# Editing an antibody Fv against Bacillus subtilis YozK

The target is the DNA repair protein homolog YozK from Bacillus subtilis.

Target sequence: MTDYSQFPRENILCVDMKSFYASVSAVAMGLNPLTCYLAVVGNTDRQGSVVLAASPALKKDFGIKTGSRLFEIPEDPRIYIVNPQMKLFIRVSTEITKLFYRFVPEKCVHTYSID

Starting VH and VL, each numbered sequentially: VH: QVQLQESGPGLVKPSETLSLTCTVSGFSVSSGSWHWVRQAPGKGLEWLGVINKSGSTTYNTPFTSRLTISVDTSKNQFSLKLSSVTAADTAVYYCAREFYNIIDHWGQGTLVTVSS VL: EIVLTQSPDFQSVTPKEKVTITCRASQSVEIRLHWYQQKPDQSPKLLIKHANQLLSGIPSRFSGSGSGTDFTLTINSLEAEDAATYYCQQLETVPPTFGQGTKLEIK

All structures here, and all verdicts on whether an edit helps, harms or preserves binding, come from computation rather than measurement.

## Design 1

Against the target, the VH E98D + VH N101R + VH I102V + VL I31V variant is predicted to perform on par with its parent, the starting Fv, which is retained. In CDR-L1, the shorter VL V31 keeps target M29 and Y80 but no longer reaches target L31, a contact that seems dispensable. Of the edited CDR-H3 residues, VH R101 only grazes target P77, and the others make no lasting contact.

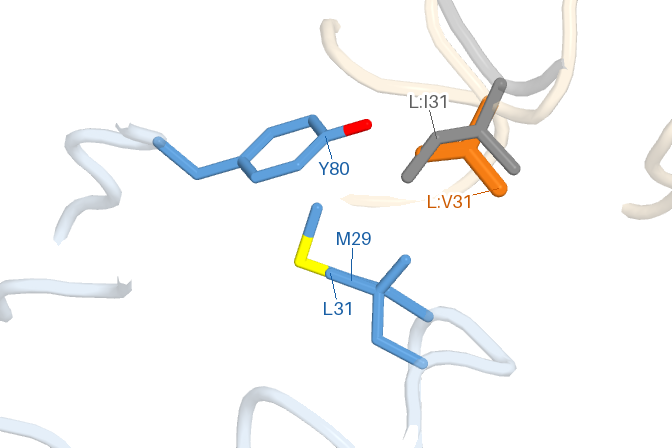
VL I31V (old side chain gray, new orange) beside target M29, L31 and Y80 (blue). Throughout, dashed lines are the polar contacts of just the one model drawn; a bond that most other predictions lack is treated as absent in the text.

## Design 2

The VL R32V + VL Q53V variant is expected to leave this binder far less able to bind. In the parent, VL R32 hydrogen-bonds to target Y80 and the P77 backbone, while VL Q53 rests on target M29 and V82. Valine lacks their reach and polar groups, but the variant cannot be placed reliably on the target, so the cause is uncertain.

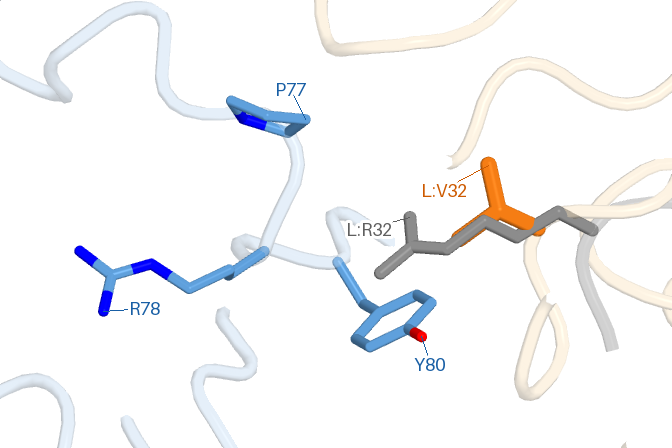
VL R32V with target P77, R78 and Y80.

## Design 3

Carrying VH Y100F + VH N101R, the binder is predicted to be no different from the parent, which stays. Without the tyrosine hydroxyl, VH F100 loses the hydrogen bonds to the backbone of target L70 and I73, yet its ring still lies against target I73, E75 and I81. The ring may matter more than the hydroxyl.

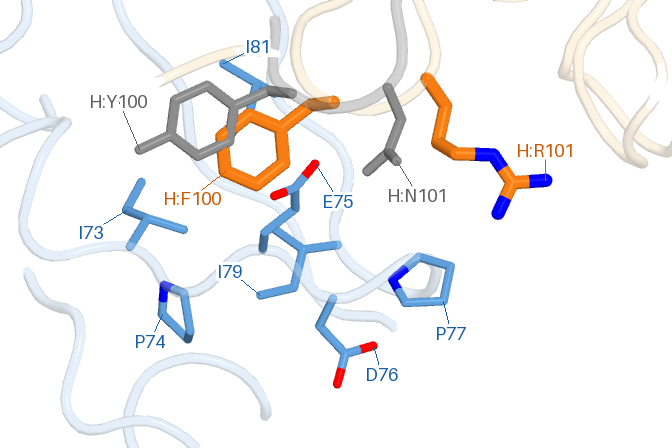
VH Y100F + VH N101R with target I73 through P77, I79 and I81.

## Design 4

With VH K53Y + VH F99H + VH N101I + VL N52W in place, the modelled binder falls far short of the parent. VH K53 in CDR-H2 gives up its salt bridge to target E75, and the more polar VH H99 keeps target Q47 but leaves T44 and L70. VH R97 and VH H105 also release target D45. New packing by VH I101 and VL W52 apparently cannot compensate.

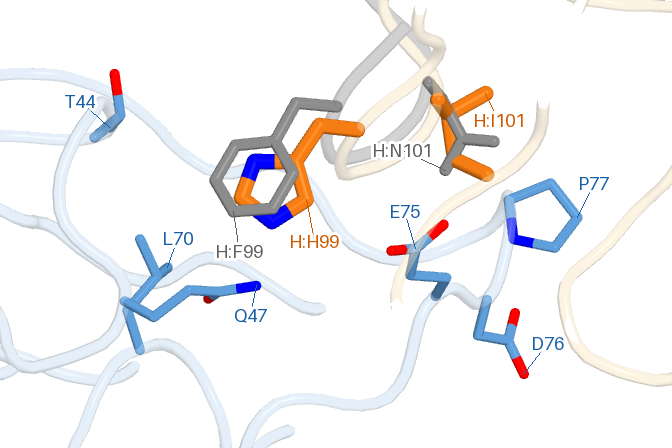
VH F99H + VH N101I with target T44, Q47, L70 and E75 through P77.

## Design 5

Against the target, the VH G32A + VL Q53W variant is computed to perform better, and it becomes the parent. In CDR-L2, glutamine touches target M29 and V82. Tryptophan extends this to target S25, Q85 and L88 and hydrogen-bonds to the N83 backbone. A broad ring with an NH donor plausibly suits this partly hydrophobic patch. VH A32 has no stable contact, though an indirect contribution remains possible.

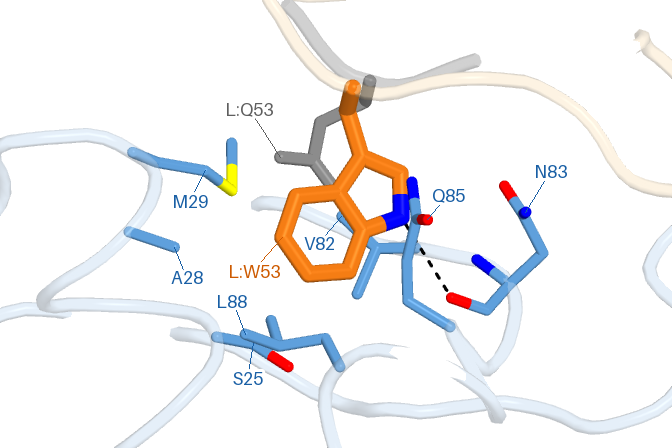
VL Q53W with target S25, M29, V82, N83, Q85 and L88.

## Design 6

The VH Y100L + VL L54T variant is expected to bind less well than the parent. VH L100 still meets target L70 and I81, but loses I73, E75 and tyrosine's hydrogen bonds. VL position 54 bonds to target N83 and Q85 through its backbone, which threonine preserves. The missing aromatic ring is therefore the likelier cause.

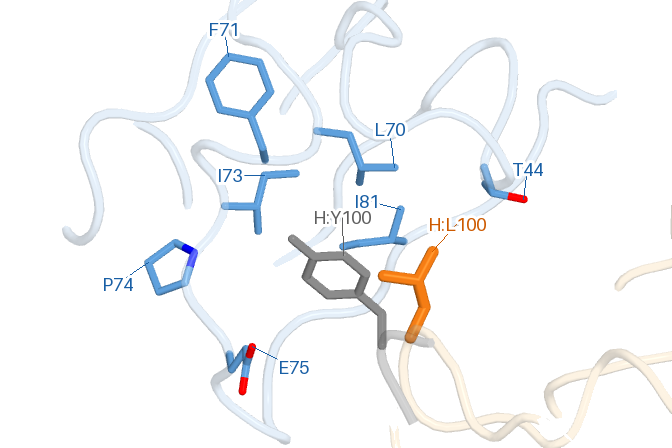
VH Y100L with target T44, L70, I73, E75 and I81.

## Design 7

Carrying VH N101R + VL W53Q, the binder is predicted to be far weaker than the parent. VL Q53 retains only target M29 from the patch that tryptophan covers, while VH R101 settles against target P77. Because VH N101R also appears in the neutral designs 1 and 3, suspicion falls on the loss of tryptophan.

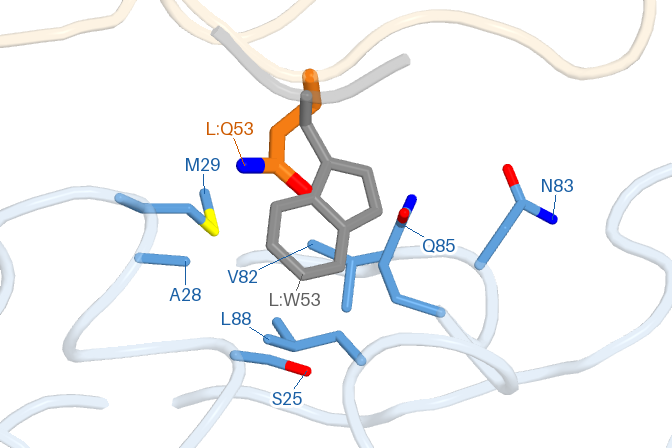
VL W53Q with target S25, M29, V82, N83, Q85 and L88.

## Design 8

With VH Y100K + VL K49F in place, the binder is computed to underperform the parent by a wide margin. Lysine puts a charge where VH Y100 meets hydrophobic target L70, I73 and I81. Phenylalanine cannot reproduce the hydrogen bond from framework VL K49 to the target I81 backbone. Either could hurt, but no dependable binding geometry emerges to distinguish them.

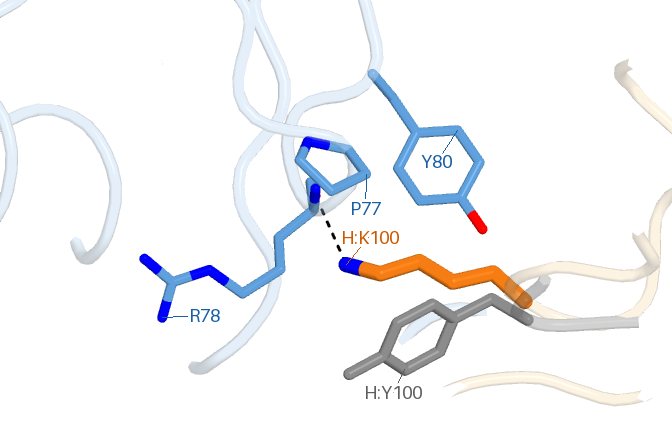
VH Y100K, with the parent overlaid on the new pose, near target P77, R78 and Y80.

## Design 9

Against the target, the VH S54K + VH N101Y + VL W53Q + VL E92L variant is predicted to perform worse than the parent. VH Y101 gains packing along target E75 through P77 and a hydrogen bond to the E75 backbone, but VL Q53 again holds only target M29. That loss seems to outweigh the gain. Neither remaining position steadily contacts the target.

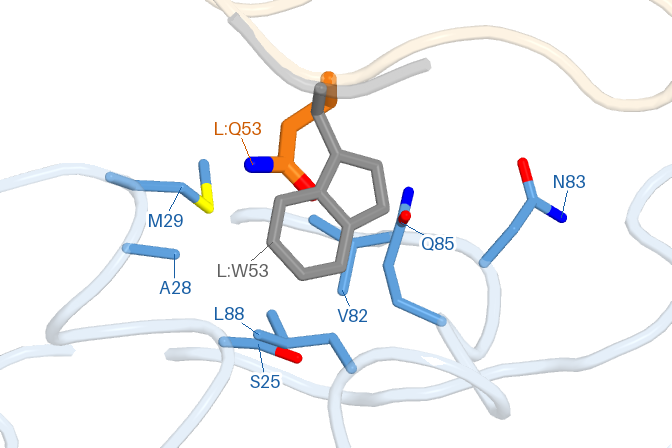
VL W53Q beside target S25, M29, V82, N83, Q85 and L88.

## Design 10

The VH S31D + VL L55Q variant is expected to leave this binder slightly better able to bind, and it becomes the parent. In CDR-H1, VH D31 loses serine's hydrogen bond to target Q47, while VL position 55 merely brushes target N83 before and after. VL K49 shifts its hydrogen bond from the target I81 backbone to N83. These contacts do not clearly explain the small gain.

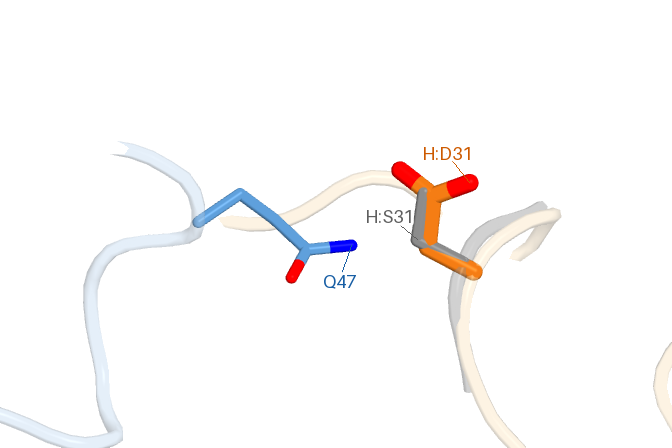
VH S31D with target Q47.

## Design 11

Carrying VH I102V + VL P96V, the binder is predicted to be about as strong as the parent, and neither edit is kept. These CDR-H3 and CDR-L3 positions make no persistent target contact in either form. Nearby, VH Y100 trades target L70 for I79 and the P74 backbone, apparently an even exchange.

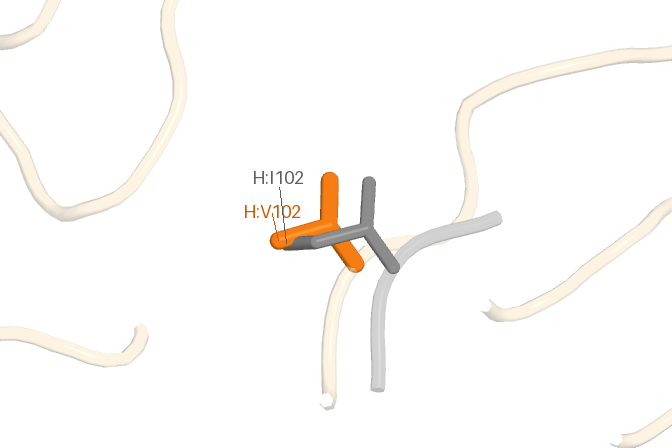
VH I102V, with no target residue close enough to draw.

## Design 12

With VH R97K + VL Q55N in place, the modelled binder matches the parent, which stays. Lysine keeps the positive charge but loses arginine's salt bridge to target D45, perhaps through its shorter reach. VL N55, like glutamine, only skims target N83. The salt bridge thus seems to contribute little here.

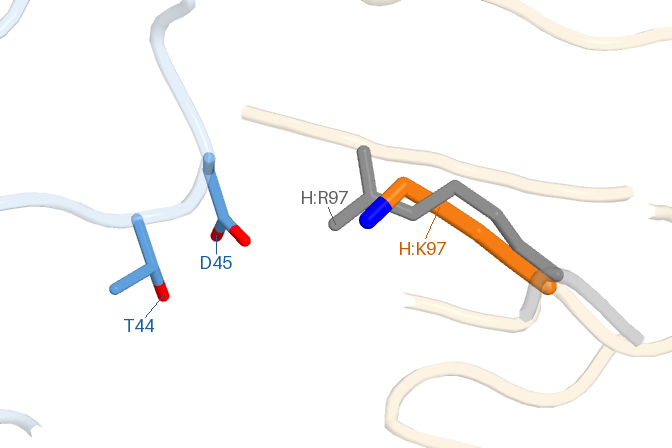
VH R97K with target T44 and D45.

## Design 13

Against the target, the VH D31G + VH N101R + VL I31V + VL W53Q variant is computed to perform worse than the parent. Both VH positions remain marginal contacts, and VL V31 drops target L31, as it does without apparent cost in design 1. The likeliest cause is VL Q53, which abandons target S25, V82, N83, Q85 and L88.

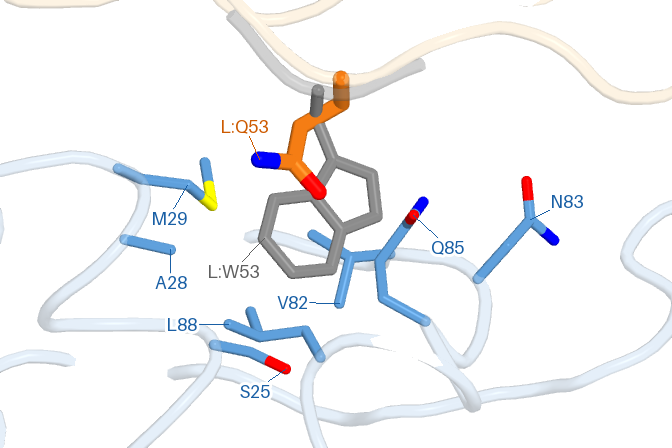
VL W53Q among target S25, M29, V82, N83, Q85 and L88.

## Design 14

The VH R97Q + VH Y100V variant is expected to leave this binder slightly less able to bind. VH Q97 loses the salt bridge to target D45. VH V100 keeps hydrophobic contact with target L70 and I81 but forfeits I73, E75 and the hydrogen bonds. As in design 6, an aliphatic side chain seems an incomplete substitute for tyrosine, though the contacts do not explain the milder penalty.

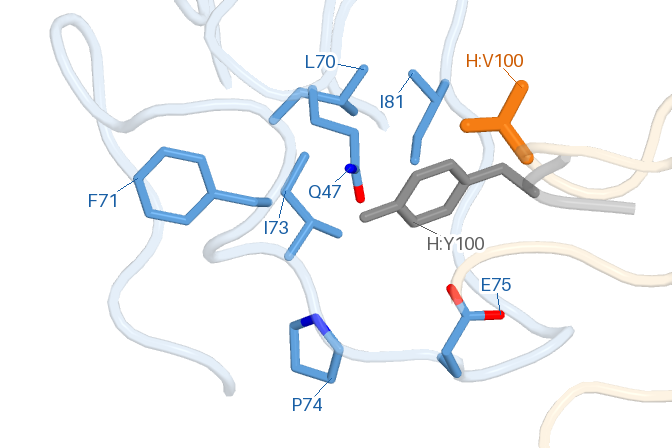
VH Y100V with target L70, I73, E75 and I81.

## Design 15

Carrying VH S54K + VH I102V + VL E92F + VL V94L, the binder is predicted to be slightly stronger, and it becomes the parent. None of these positions steadily touches the target. Elsewhere, VH F27 gains packing against target D45, VH K53 does so against target E75, and VH Y100 moves from target L70 to P74. The same shifts accompany a loss in design 13, so the gain remains unexplained.

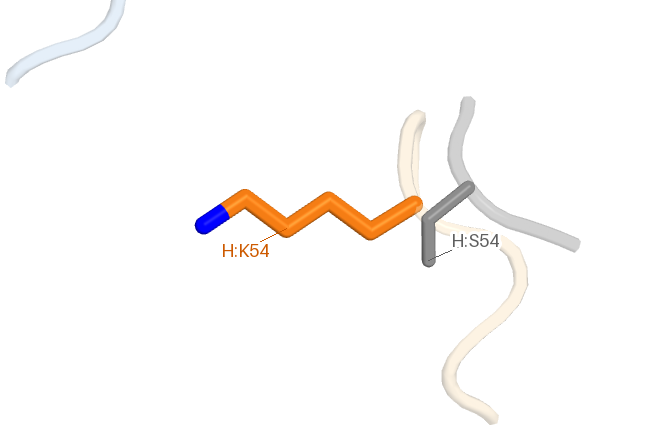
VH S54K, with no target residue near enough to show.

## Design 16

With VL W53Q + VL F92Q in place, the modelled binder greatly underperforms the parent. VL Q53 reaches only target M29 and V82, and VL position 92 still makes no stable contact. VH contacts with target T44 and D45 are also lost. The result again suggests that glutamine cannot replace tryptophan's broad surface.

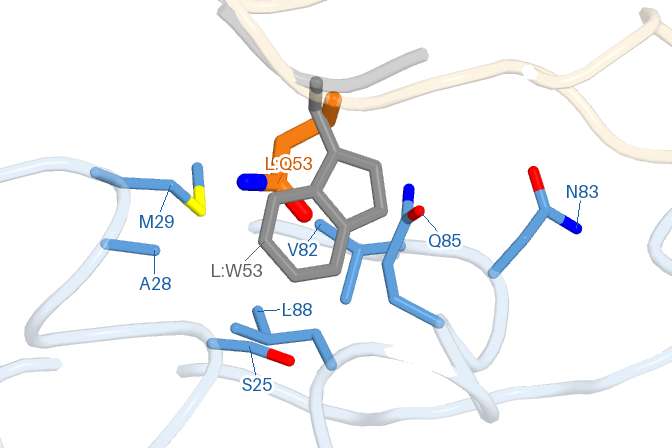
VL W53Q near target S25, M29, V82, N83, Q85 and L88.

## Design 17

Against the target, the VH F99L + VL H50L variant is predicted to perform worse than the parent. VL L50 preserves histidine's packing against target M29 and Y80. VH L99, however, keeps target T44 but loses L70, and neighboring VH Y100 loses its hydrogen bond to the target I73 backbone. Phenylalanine may help seat CDR-H3, although the VL edit could share the blame.

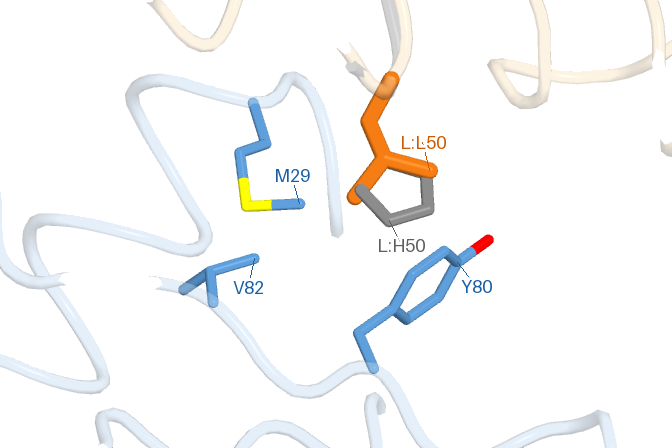
VL H50L with target M29, Y80 and V82.

## Design 18

The VH K53Y + VH F99K variant is expected to bind less well than the parent. The salt bridge to target E75 passes from VH position 53 to VH K99, which abandons phenylalanine's contacts with target T44 and L70. VH Y100 moves from target I73 toward T44 and Q47. A replacement salt bridge apparently does not make up for the disturbed packing.

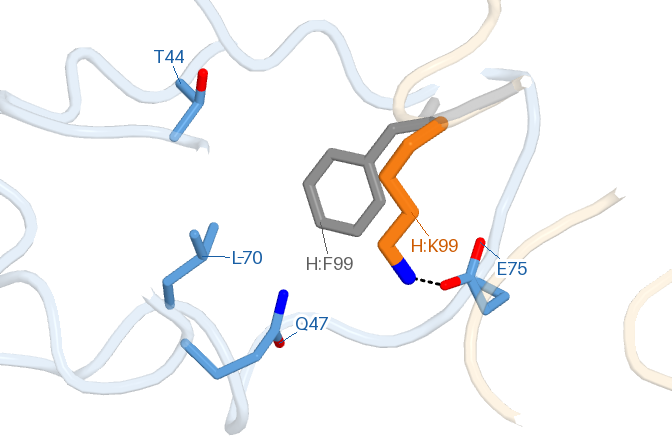
VH F99K with target T44, Q47, L70 and E75.

## Design 19

Carrying VH D31R + VL W53Q, the binder is predicted to be far weaker than the parent. VH R31 only grazes target Q47 and F71, while VL Q53 retreats to target M29 and V82 and loses the hydrogen bond to the N83 backbone. Removing tryptophan is again the more plausible cause.

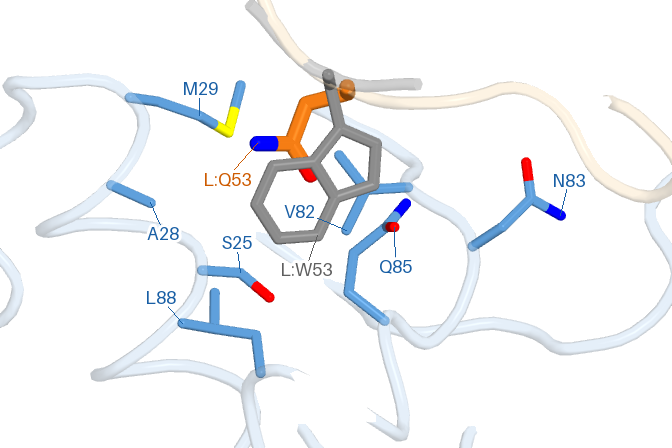
VL W53Q alongside target S25, M29, V82, N83, Q85 and L88.

## What the target wants from a binder

The best overall is design 15, predicted to bind far better than the starting Fv. It carries VH S31D + G32A + S54K + I102V and VL Q53W + L55Q + E92F + V94L.

Final sequence: VH: QVQLQESGPGLVKPSETLSLTCTVSGFSVSDASWHWVRQAPGKGLEWLGVINKKGSTTYNTPFTSRLTISVDTSKNQFSLKLSSVTAADTAVYYCAREFYNVIDHWGQGTLVTVSS VL: EIVLTQSPDFQSVTPKEKVTITCRASQSVEIRLHWYQQKPDQSPKLLIKHANWLQSGIPSRFSGSGSGTDFTLTINSLEAEDAATYYCQQLFTLPPTFGQGTKLEIK

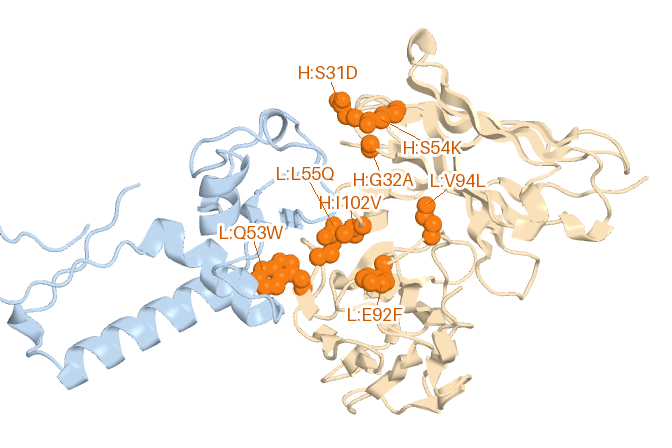
The final complex, with the target pale blue, the binder pale orange and side chains that differ from the start as orange spheres.

Above all, the predictions favor tryptophan at VL position 53, spanning target S25, M29, V82, Q85 and L88 and bonding to the N83 backbone. It is never edited alone, but every design that returns it to glutamine fares worse.

In CDR-H3, they favor aromatic rings: phenylalanine at VH position 99 against target T44 and L70, and tyrosine or phenylalanine at VH position 100 against target I73 and I81. On less direct evidence, they favor keeping VH K53 opposite target E75, VL R32 at target P77 and Y80, VL K49 as a donor to target N83, and VL H50 against target M29 and Y80. The VH R97 salt bridge appears expendable, and VL position 31 seems to accept isoleucine or valine.

The predictions argue against replacing the central rings with aliphatic or charged side chains, and against swapping the hydrogen-bond donors VL R32 and VL K49 for nonpolar residues.